# Exploring a minibinder for methylmalonyl-CoA epimerase

The surface this binder covers on methylmalonyl-CoA epimerase, an enzyme here taken from a candidate-phyla bacterium, is made largely of loops and short helices. It mixes charged side chains and exposed backbone with nonpolar patches. The binder, a 90-residue miniprotein, meets it with its first and third helices.

Target sequence: MIKKFNHISIAVSNLEKSKKVFEEIFNKKCDMEVDVPDQKVKVAMFDIGGVLFEIIQPTDMESSIAQFVDNRGNALHHIAVSVDDIQKTIEEFIAKGYRMIDQKPRMGAEGHPIAFMHPKSSDGILIEFVEEKEEKKNE

Starting binder: PQELYDAAERANNRIVRAGKRRGLSDAEIQQIAIETVYEMFQAYLRENPGLSDAEREQVREEVANKSELWLMDAFGDNADGAAVQAVFNR

Computed backbone of the complex, before any changes:
């Protein structure tokens, strides 16, 4: 079950330049910067109302992110929504005829299970599902 | 099988990068990339003869979906999803 937006990610050629642009637009410093060698990106993140705005820069010219930036320039890469059960989410979408990039969950950069839907099933928009277990509210 | 998907992605992206640098057309690059990824998938099946029909179909579908996504990254609206499906449904 989809719970909330988790993050919005843009891919850029120059992280430091884009970070400064968005620090001005949002009138705040980015909340986190991290190098993620395993995923071949550098990331800067802004927490905007509980949703992360991610800026990602490829660090490997042969990565798919690098191909995206080479082709599109700086552009929106994907949106992500939180779900409480990623395996069930994948199974339900497949049963409804949606194309999933990931047939089974994989670990995302932040240590949560994720899966991507194929953009042919979502009108050209790449959507990531992120598993986040809901905590009890009454505590 | 993650090793297949990772190797196929790398091969696809190397072909795209090299082809664009050499001035090949989008169509030429995509055909080479699609056939290469398909051959890697077939090699995987030959190396894993114990897979069930369902497992073979799941791998085929996942490789084809990933191939199309990789081409969409590199070519946007010029990505030839029909060519991917035609090759993987042979």
């Amino acid at each position: 079950m989809i719970k909330k937006f988790n993050h919005i990610s843009i891919a850029v050629s120059n992280l430091e330049k884009s970070k400064k642009v968005f620090e001005e637009i949002f009138n705040k410093k980015c909340d986190m910067e991290v190098d993620v060698p395993d995923q071949k990106v550098k990331v800067a993140m802004f927490d905007i109302g509980g949703v992360l705005f991610e800026i990602i820069q490829p660090t490997d010219m042969e990565s798919s992110i690098a191909q995206f930036v080479d082709n599109r320039g700086n552009a929106l890469h994907h949106i992500a929504v939180s779900v409480d059960d990623i395996q069930k989410t994948i199974e339900e979408f497949i049963a409804k005829g949606y194309r999933m990039i990931d047939q089974k969950p994989r670990m995302g950069a932040e240590g949560h299970p994720i899966a991507f839907m194929h953009p042919k099933s979502s009108d050209g928009i790449l959507i990531e599902f992120v598993e986040e277990k809901e905590e009890k509210k009454n505590e | 099988p993650q090793e297949l998907y990772d190797a196929a992605e790398r091969a696809n992206n190397r072909i795209v990068r090299a082809g664009k640098r050499r001035g090949l057309s989008d169509a030429e690059i995509q055909q080479i990339a699609i056939e290469t990824v398909y051959e890697m998938f077939q090699a995987y099946l030959r190396e894993n003869p114990g897979l069930s029909d369902a497992e073979r179909e799941q791998v085929r579908e996942e490789v084809a979906n990933k191939s199309e996504l990789w081409l969409m990254d590199a070519f946007g609206d010029n990505a030839d999803g029909a060519a991917v499906q035609a090759v993987f449904n042979r």

All structures and binding effects described here come from computation and should not be taken as measurements. Each variant carries one substitution and is compared with the parent sequence, the best design up to that point.

## N13S

With N13S, the binder is expected to bind about as tightly as the parent sequence. In helix 1, asparagine reaches target E62, S64 and Q67. The shorter serine gives up S64 and Q67 but still hydrogen-bonds to the E62 backbone. Binder E9 settles against target S63 and S64, which may compensate. N13 stays.

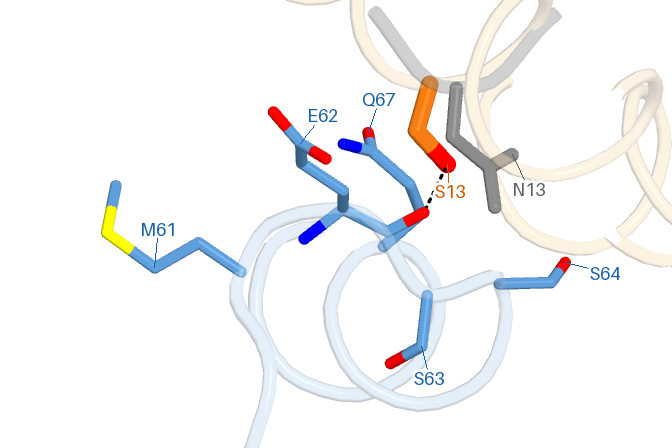
Binder N13S near target M61 to S64 and Q67, with the old side chain gray, the new one orange and target residues blue. Throughout, dashed lines are the polar contacts of just the one model drawn; the text goes by what most predictions agree on, which may be fewer bonds.

## K66R

K66R yields a binder predicted to grip just as firmly. Arginine preserves this helix 3 position's salt bridge to target D102, though it also comes near the positive target R106. The parent sequence keeps lysine.

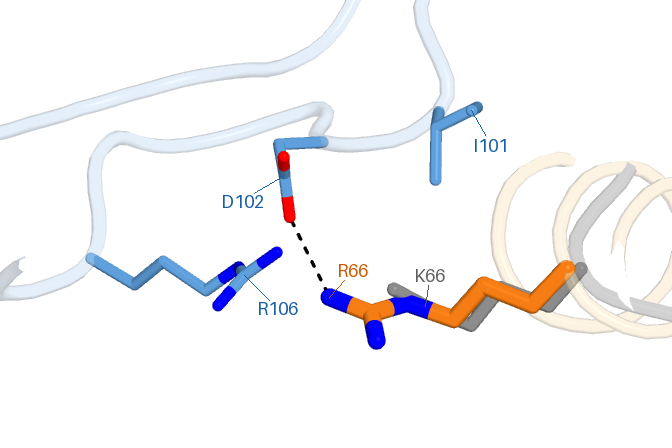
Binder K66R with target I101, D102 and R106.

## K66L

K66L seems to hurt predicted binding. Leucine cannot pair with target D102 and only grazes I101, while binder Q58 loses touch with target Q103. The missing charge is the likely cost, and leucine is dropped.

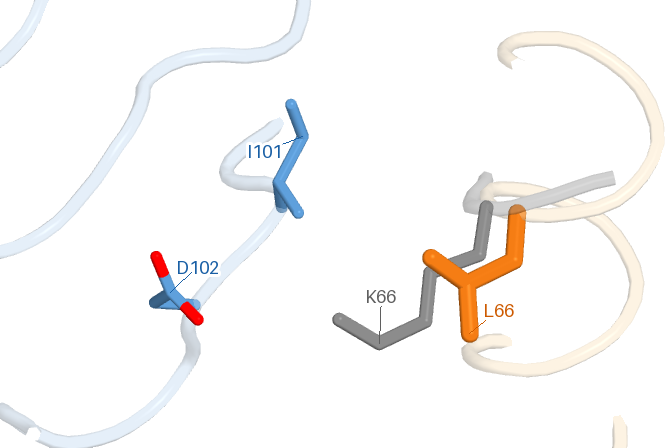
Binder K66L with target I101 and D102.

## E68R

The computed verdict on E68R is strongly destabilizing for binding. The helix 3 glutamate forms a salt bridge with target R99 and rests against H118. With arginine, no reliable bound arrangement emerges, plausibly because positive now faces positive. E68 stays.

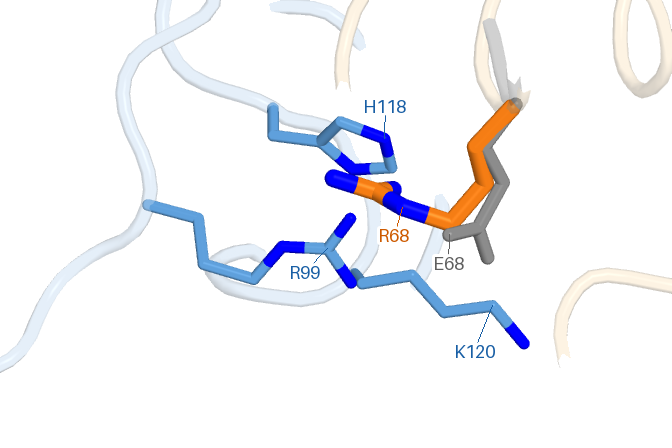
Binder E68R, overlaid on the parent's pose, with target R99, H118 and K120.

## Q58R

With Q58R, tighter binding is expected. Glutamine in helix 3 touches target Q103, and the longer arginine extends to K104 as well, despite their shared charge. Binder E61 gains a hydrogen bond to Q103, and binder E62 no longer crowds the negative target D102. These changes together may explain the gain. R58 joins the parent sequence.

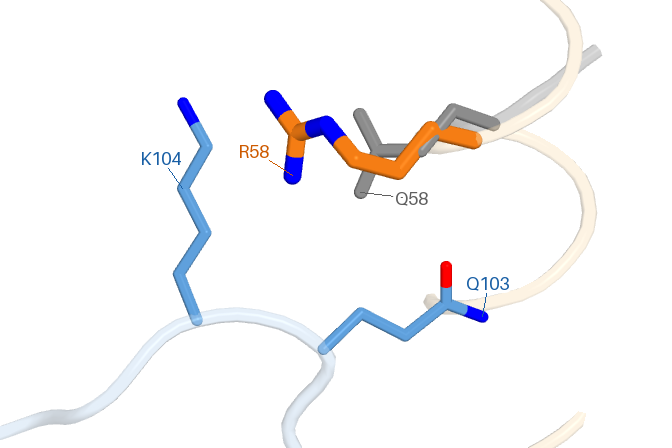
Binder Q58R with target Q103 and K104.

## D73F

D73F produces a binder modelled to hold the target more firmly. Aspartate in helix 3 lies against target F68, a poor partner for a charge. Phenylalanine contacts F68, S64, H77 and L126, and its backbone hydrogen-bonds to target N71. The ring probably suits this partly hydrophobic patch better, and it is carried forward.

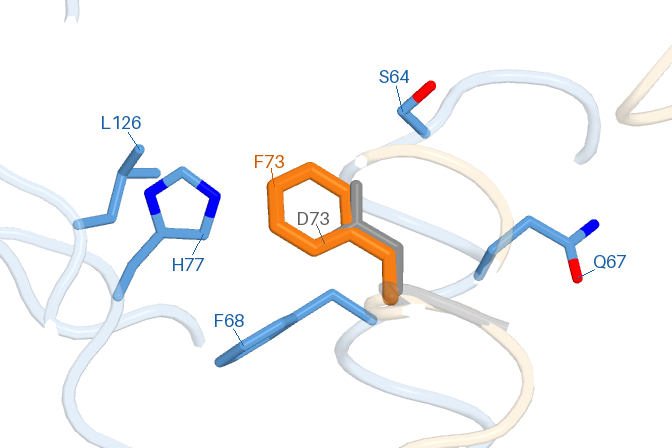
Binder D73F with target S64, Q67, F68, H77 and L126.

## N65S

N65S appears to hurt predicted binding badly. Midway along helix 3, asparagine hydrogen-bonds to target R99 and the M100 backbone, and engages H118 through close contact and its own backbone. Serine, apparently too short for this network, merely brushes R99 and H118. Binder E61 also loses its bond to target Q103. N65 stays.

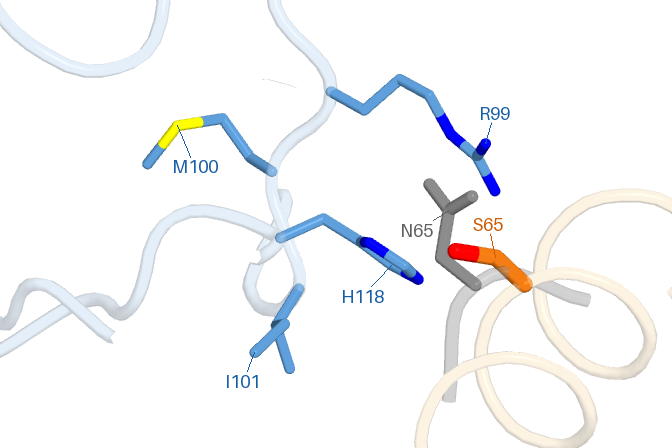
Binder N65S with target R99, M100, I101 and H118.

## K66R alongside R58 and F73

In this background, K66R is computed to stabilize binding. Arginine again pairs with target D102 and approaches R106, but now it also lies against I101 and hydrogen-bonds to its backbone. The intervening substitutions may have shifted the fit, so a neutral change can be worth retesting. R66 enters the parent sequence.

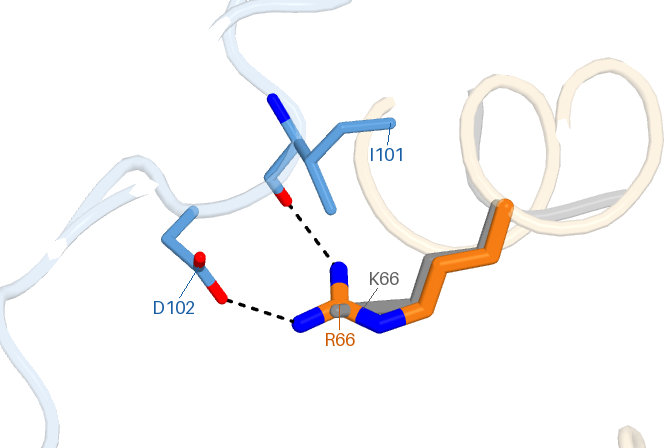
Binder K66R with target I101 and D102.

## G81L

With G81L, binding is expected to stay much the same. Glycine in helix 4 has no lasting target contact, whereas leucine reaches target K120. However, binder M72 loses K120, and a hydrogen bond to target H118 passes from binder N65 to E68. The trades seem to cancel, and glycine remains.

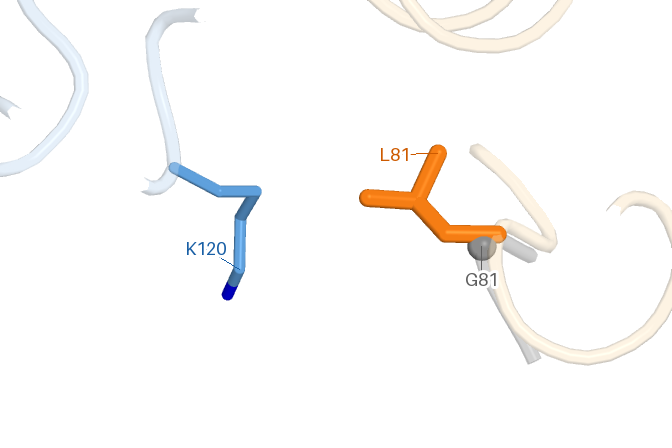
Binder G81L with target K120.

## R10Y

R10Y leaves the predicted grip about as firm as before. It removes a helix 1 charge near the similarly positive target K40, but tyrosine finds no stable partner. The salt bridge to target E62 moves from binder R14 to R17. The substitution is not kept.

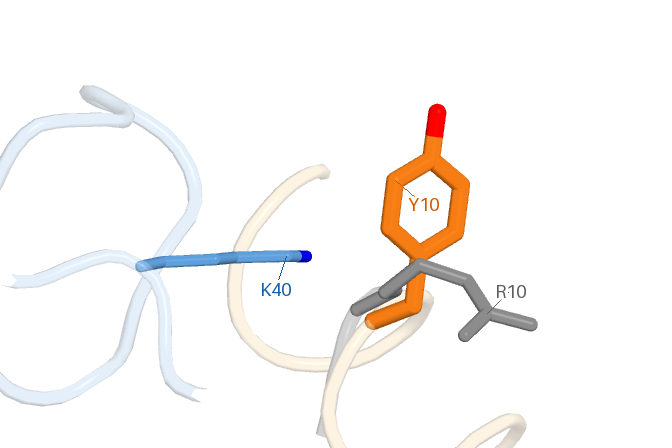
Binder R10Y with target K40.

## E62R

E62R looks very harmful to modelled binding. The binder's glutamate, in helix 3, touches target Q103 and hydrogen-bonds to its backbone. Arginine keeps the touch but loses the bond, and binder R58 comes away from target Q103 and K104. Repulsion between arginines a helical turn apart may contribute. Glutamate stays.

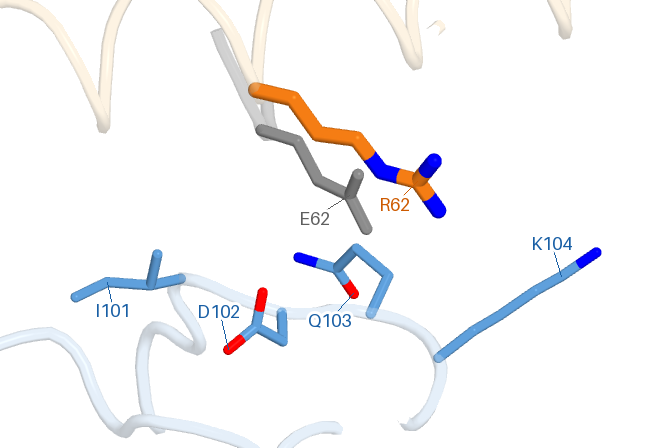
Binder E62R with target I101, D102, Q103 and K104.

## R66E

R66E is predicted to be strongly destabilizing for the complex. Glutamate replaces the salt bridge to target D102 with a like-charge encounter and loses the hold on I101. Binder E61 also releases target Q103. Together with the leucine result, this suggests that position 66 needs a positive charge. R66 stays.

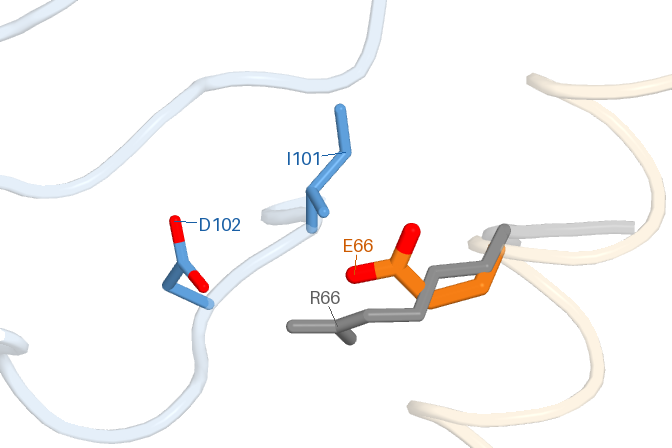
Binder R66E with target I101 and D102.

## F75R

With F75R, the binder is expected to bind far less tightly. Both side chains only skim target N71 from helix 3. Elsewhere, binder F73 loses target L126, while binder R17 gains a hydrogen bond to the target M61 backbone. These contacts hardly explain so large a drop. Phenylalanine may support the binder's own fold, and it is retained.

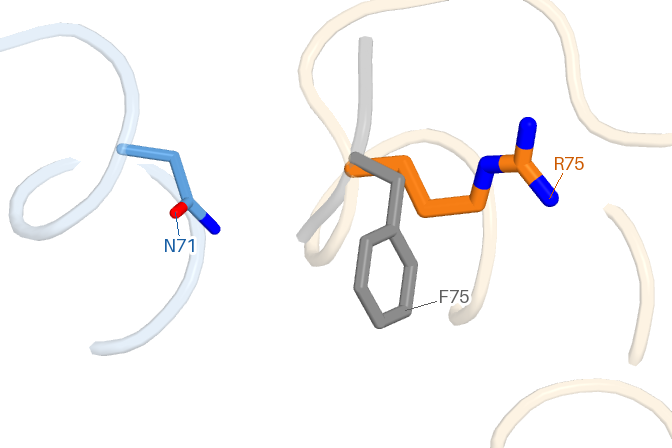
Binder F75R with target N71.

## R10G

R10G gives a binder whose computed grip is essentially unchanged. Glycine ends the like-charge approach to target K40 and makes no steady contact, while binder R14 loses its salt bridge to target E62. As with tyrosine, position 10 seems to contribute little. R10 remains.

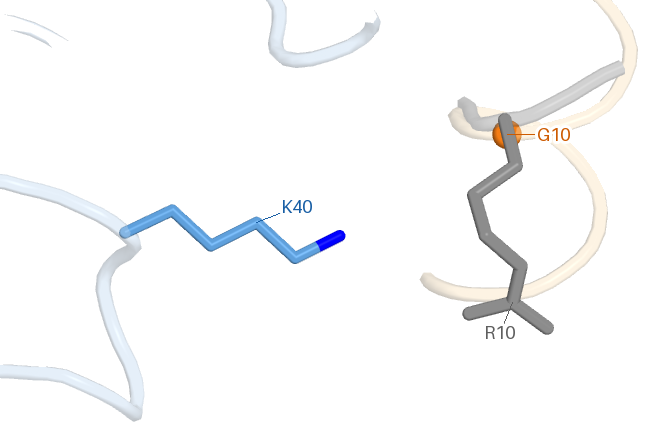
Binder R10G with target K40.

## M72Y

M72Y appears to damage predicted binding severely. Methionine in helix 3 lies across target P119 and K120, whereas tyrosine keeps only P119. Binder N65 loosens from target H118, and binder E61 from target Q103, suggesting that the rigid ring unsettles the helix's fit. M72 stays.

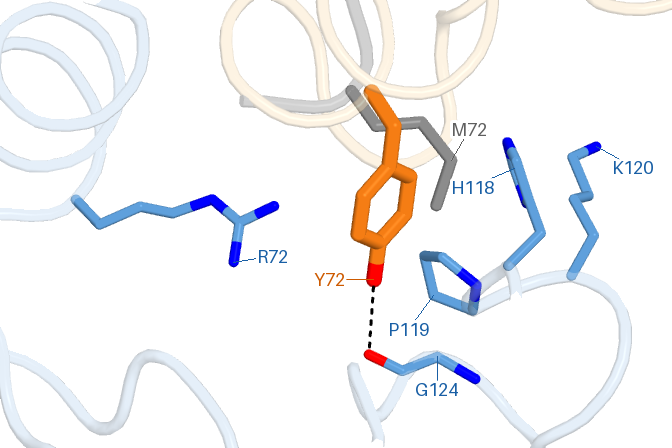
Binder M72Y with target R72, H118, P119, K120 and G124.

## M72K

The modelled verdict on M72K is strongly destabilizing, and the binder has no dependable placement on the target. Lysine is flexible like methionine, but would put a positive charge by target P119 and K120. With tyrosine also faring poorly, the site seems to prefer a chain both supple and nonpolar. Methionine is kept.

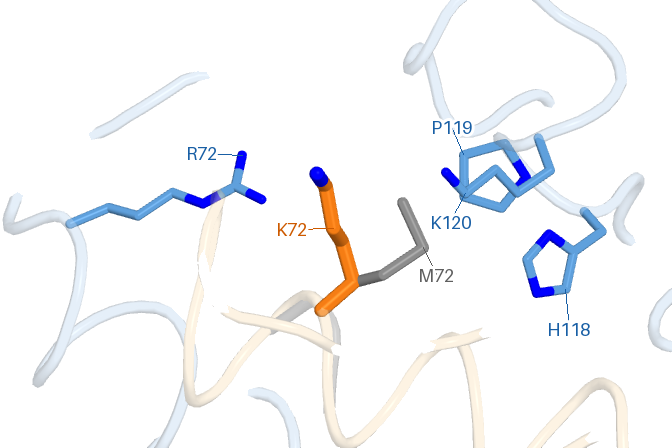
Binder M72K, overlaid on the parent's pose, with target R72, H118, P119 and K120.

## N65F

With N65F, far weaker binding is expected, and no convincing complex is found. Phenylalanine cannot make asparagine's side-chain hydrogen bonds to target R99 and M100, and may be too bulky beside H118. Serine also fares badly here, so both reach and polarity probably matter. N65 stays.

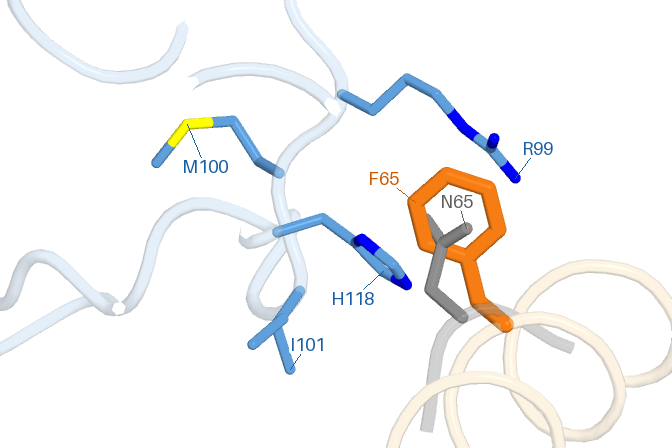
Binder N65F with target R99, M100, I101 and H118.

## The resulting design

The best design combines Q58R, D73F and K66R. Its interface is modelled with confidence, and it is predicted to bind far better than the starting binder.

Final binder: PQELYDAAERANNRIVRAGKRRGLSDAEIQQIAIETVYEMFQAYLRENPGLSDAERERVREEVANRSELWLMFAFGDNADGAAVQAVFNR

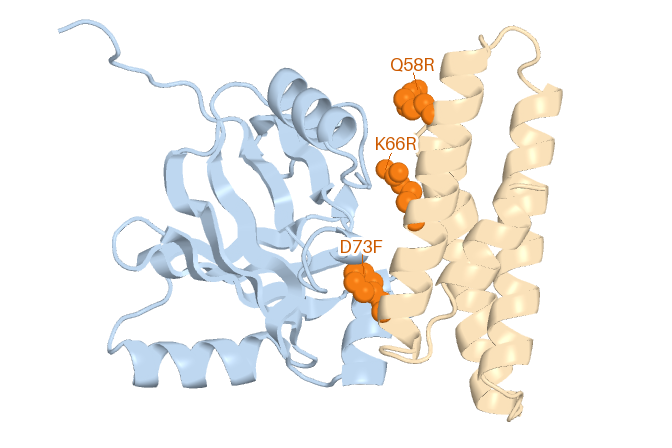
The final complex, with the target pale blue, the binder pale orange and side chains that differ from the start as orange spheres.

## What this target wants from a binder

The predictions favor an interface carried by helix 3. Along the target loop from R99 to K104, they favor polar complements: asparagine at binder position 65 for R99 and the M100 backbone, and glutamate at 68 for R99. Position 66 calls for a positive side chain facing target D102, preferably arginine once R58 and F73 are present. Glutamate at binder 62 and a long arginine at 58 suit target Q103 and K104.

Farther along the helix, nonpolar side chains are favored: methionine at binder 72 against target P119 and K120, and phenylalanine at 73 against target F68, H77 and L126. Binder L69 lies against target I101 and P119 but is untested. Binder positions 10, 13 and 81 tolerate the substitutions tried without a predicted gain.

The predictions argue against reversing the charge at binder 62, 66 or 68, putting leucine at 66, shrinking N65 or making it aromatic, and placing tyrosine or lysine at 72. They also disfavor arginine in place of binder F75, even though that residue has little direct contact with the target.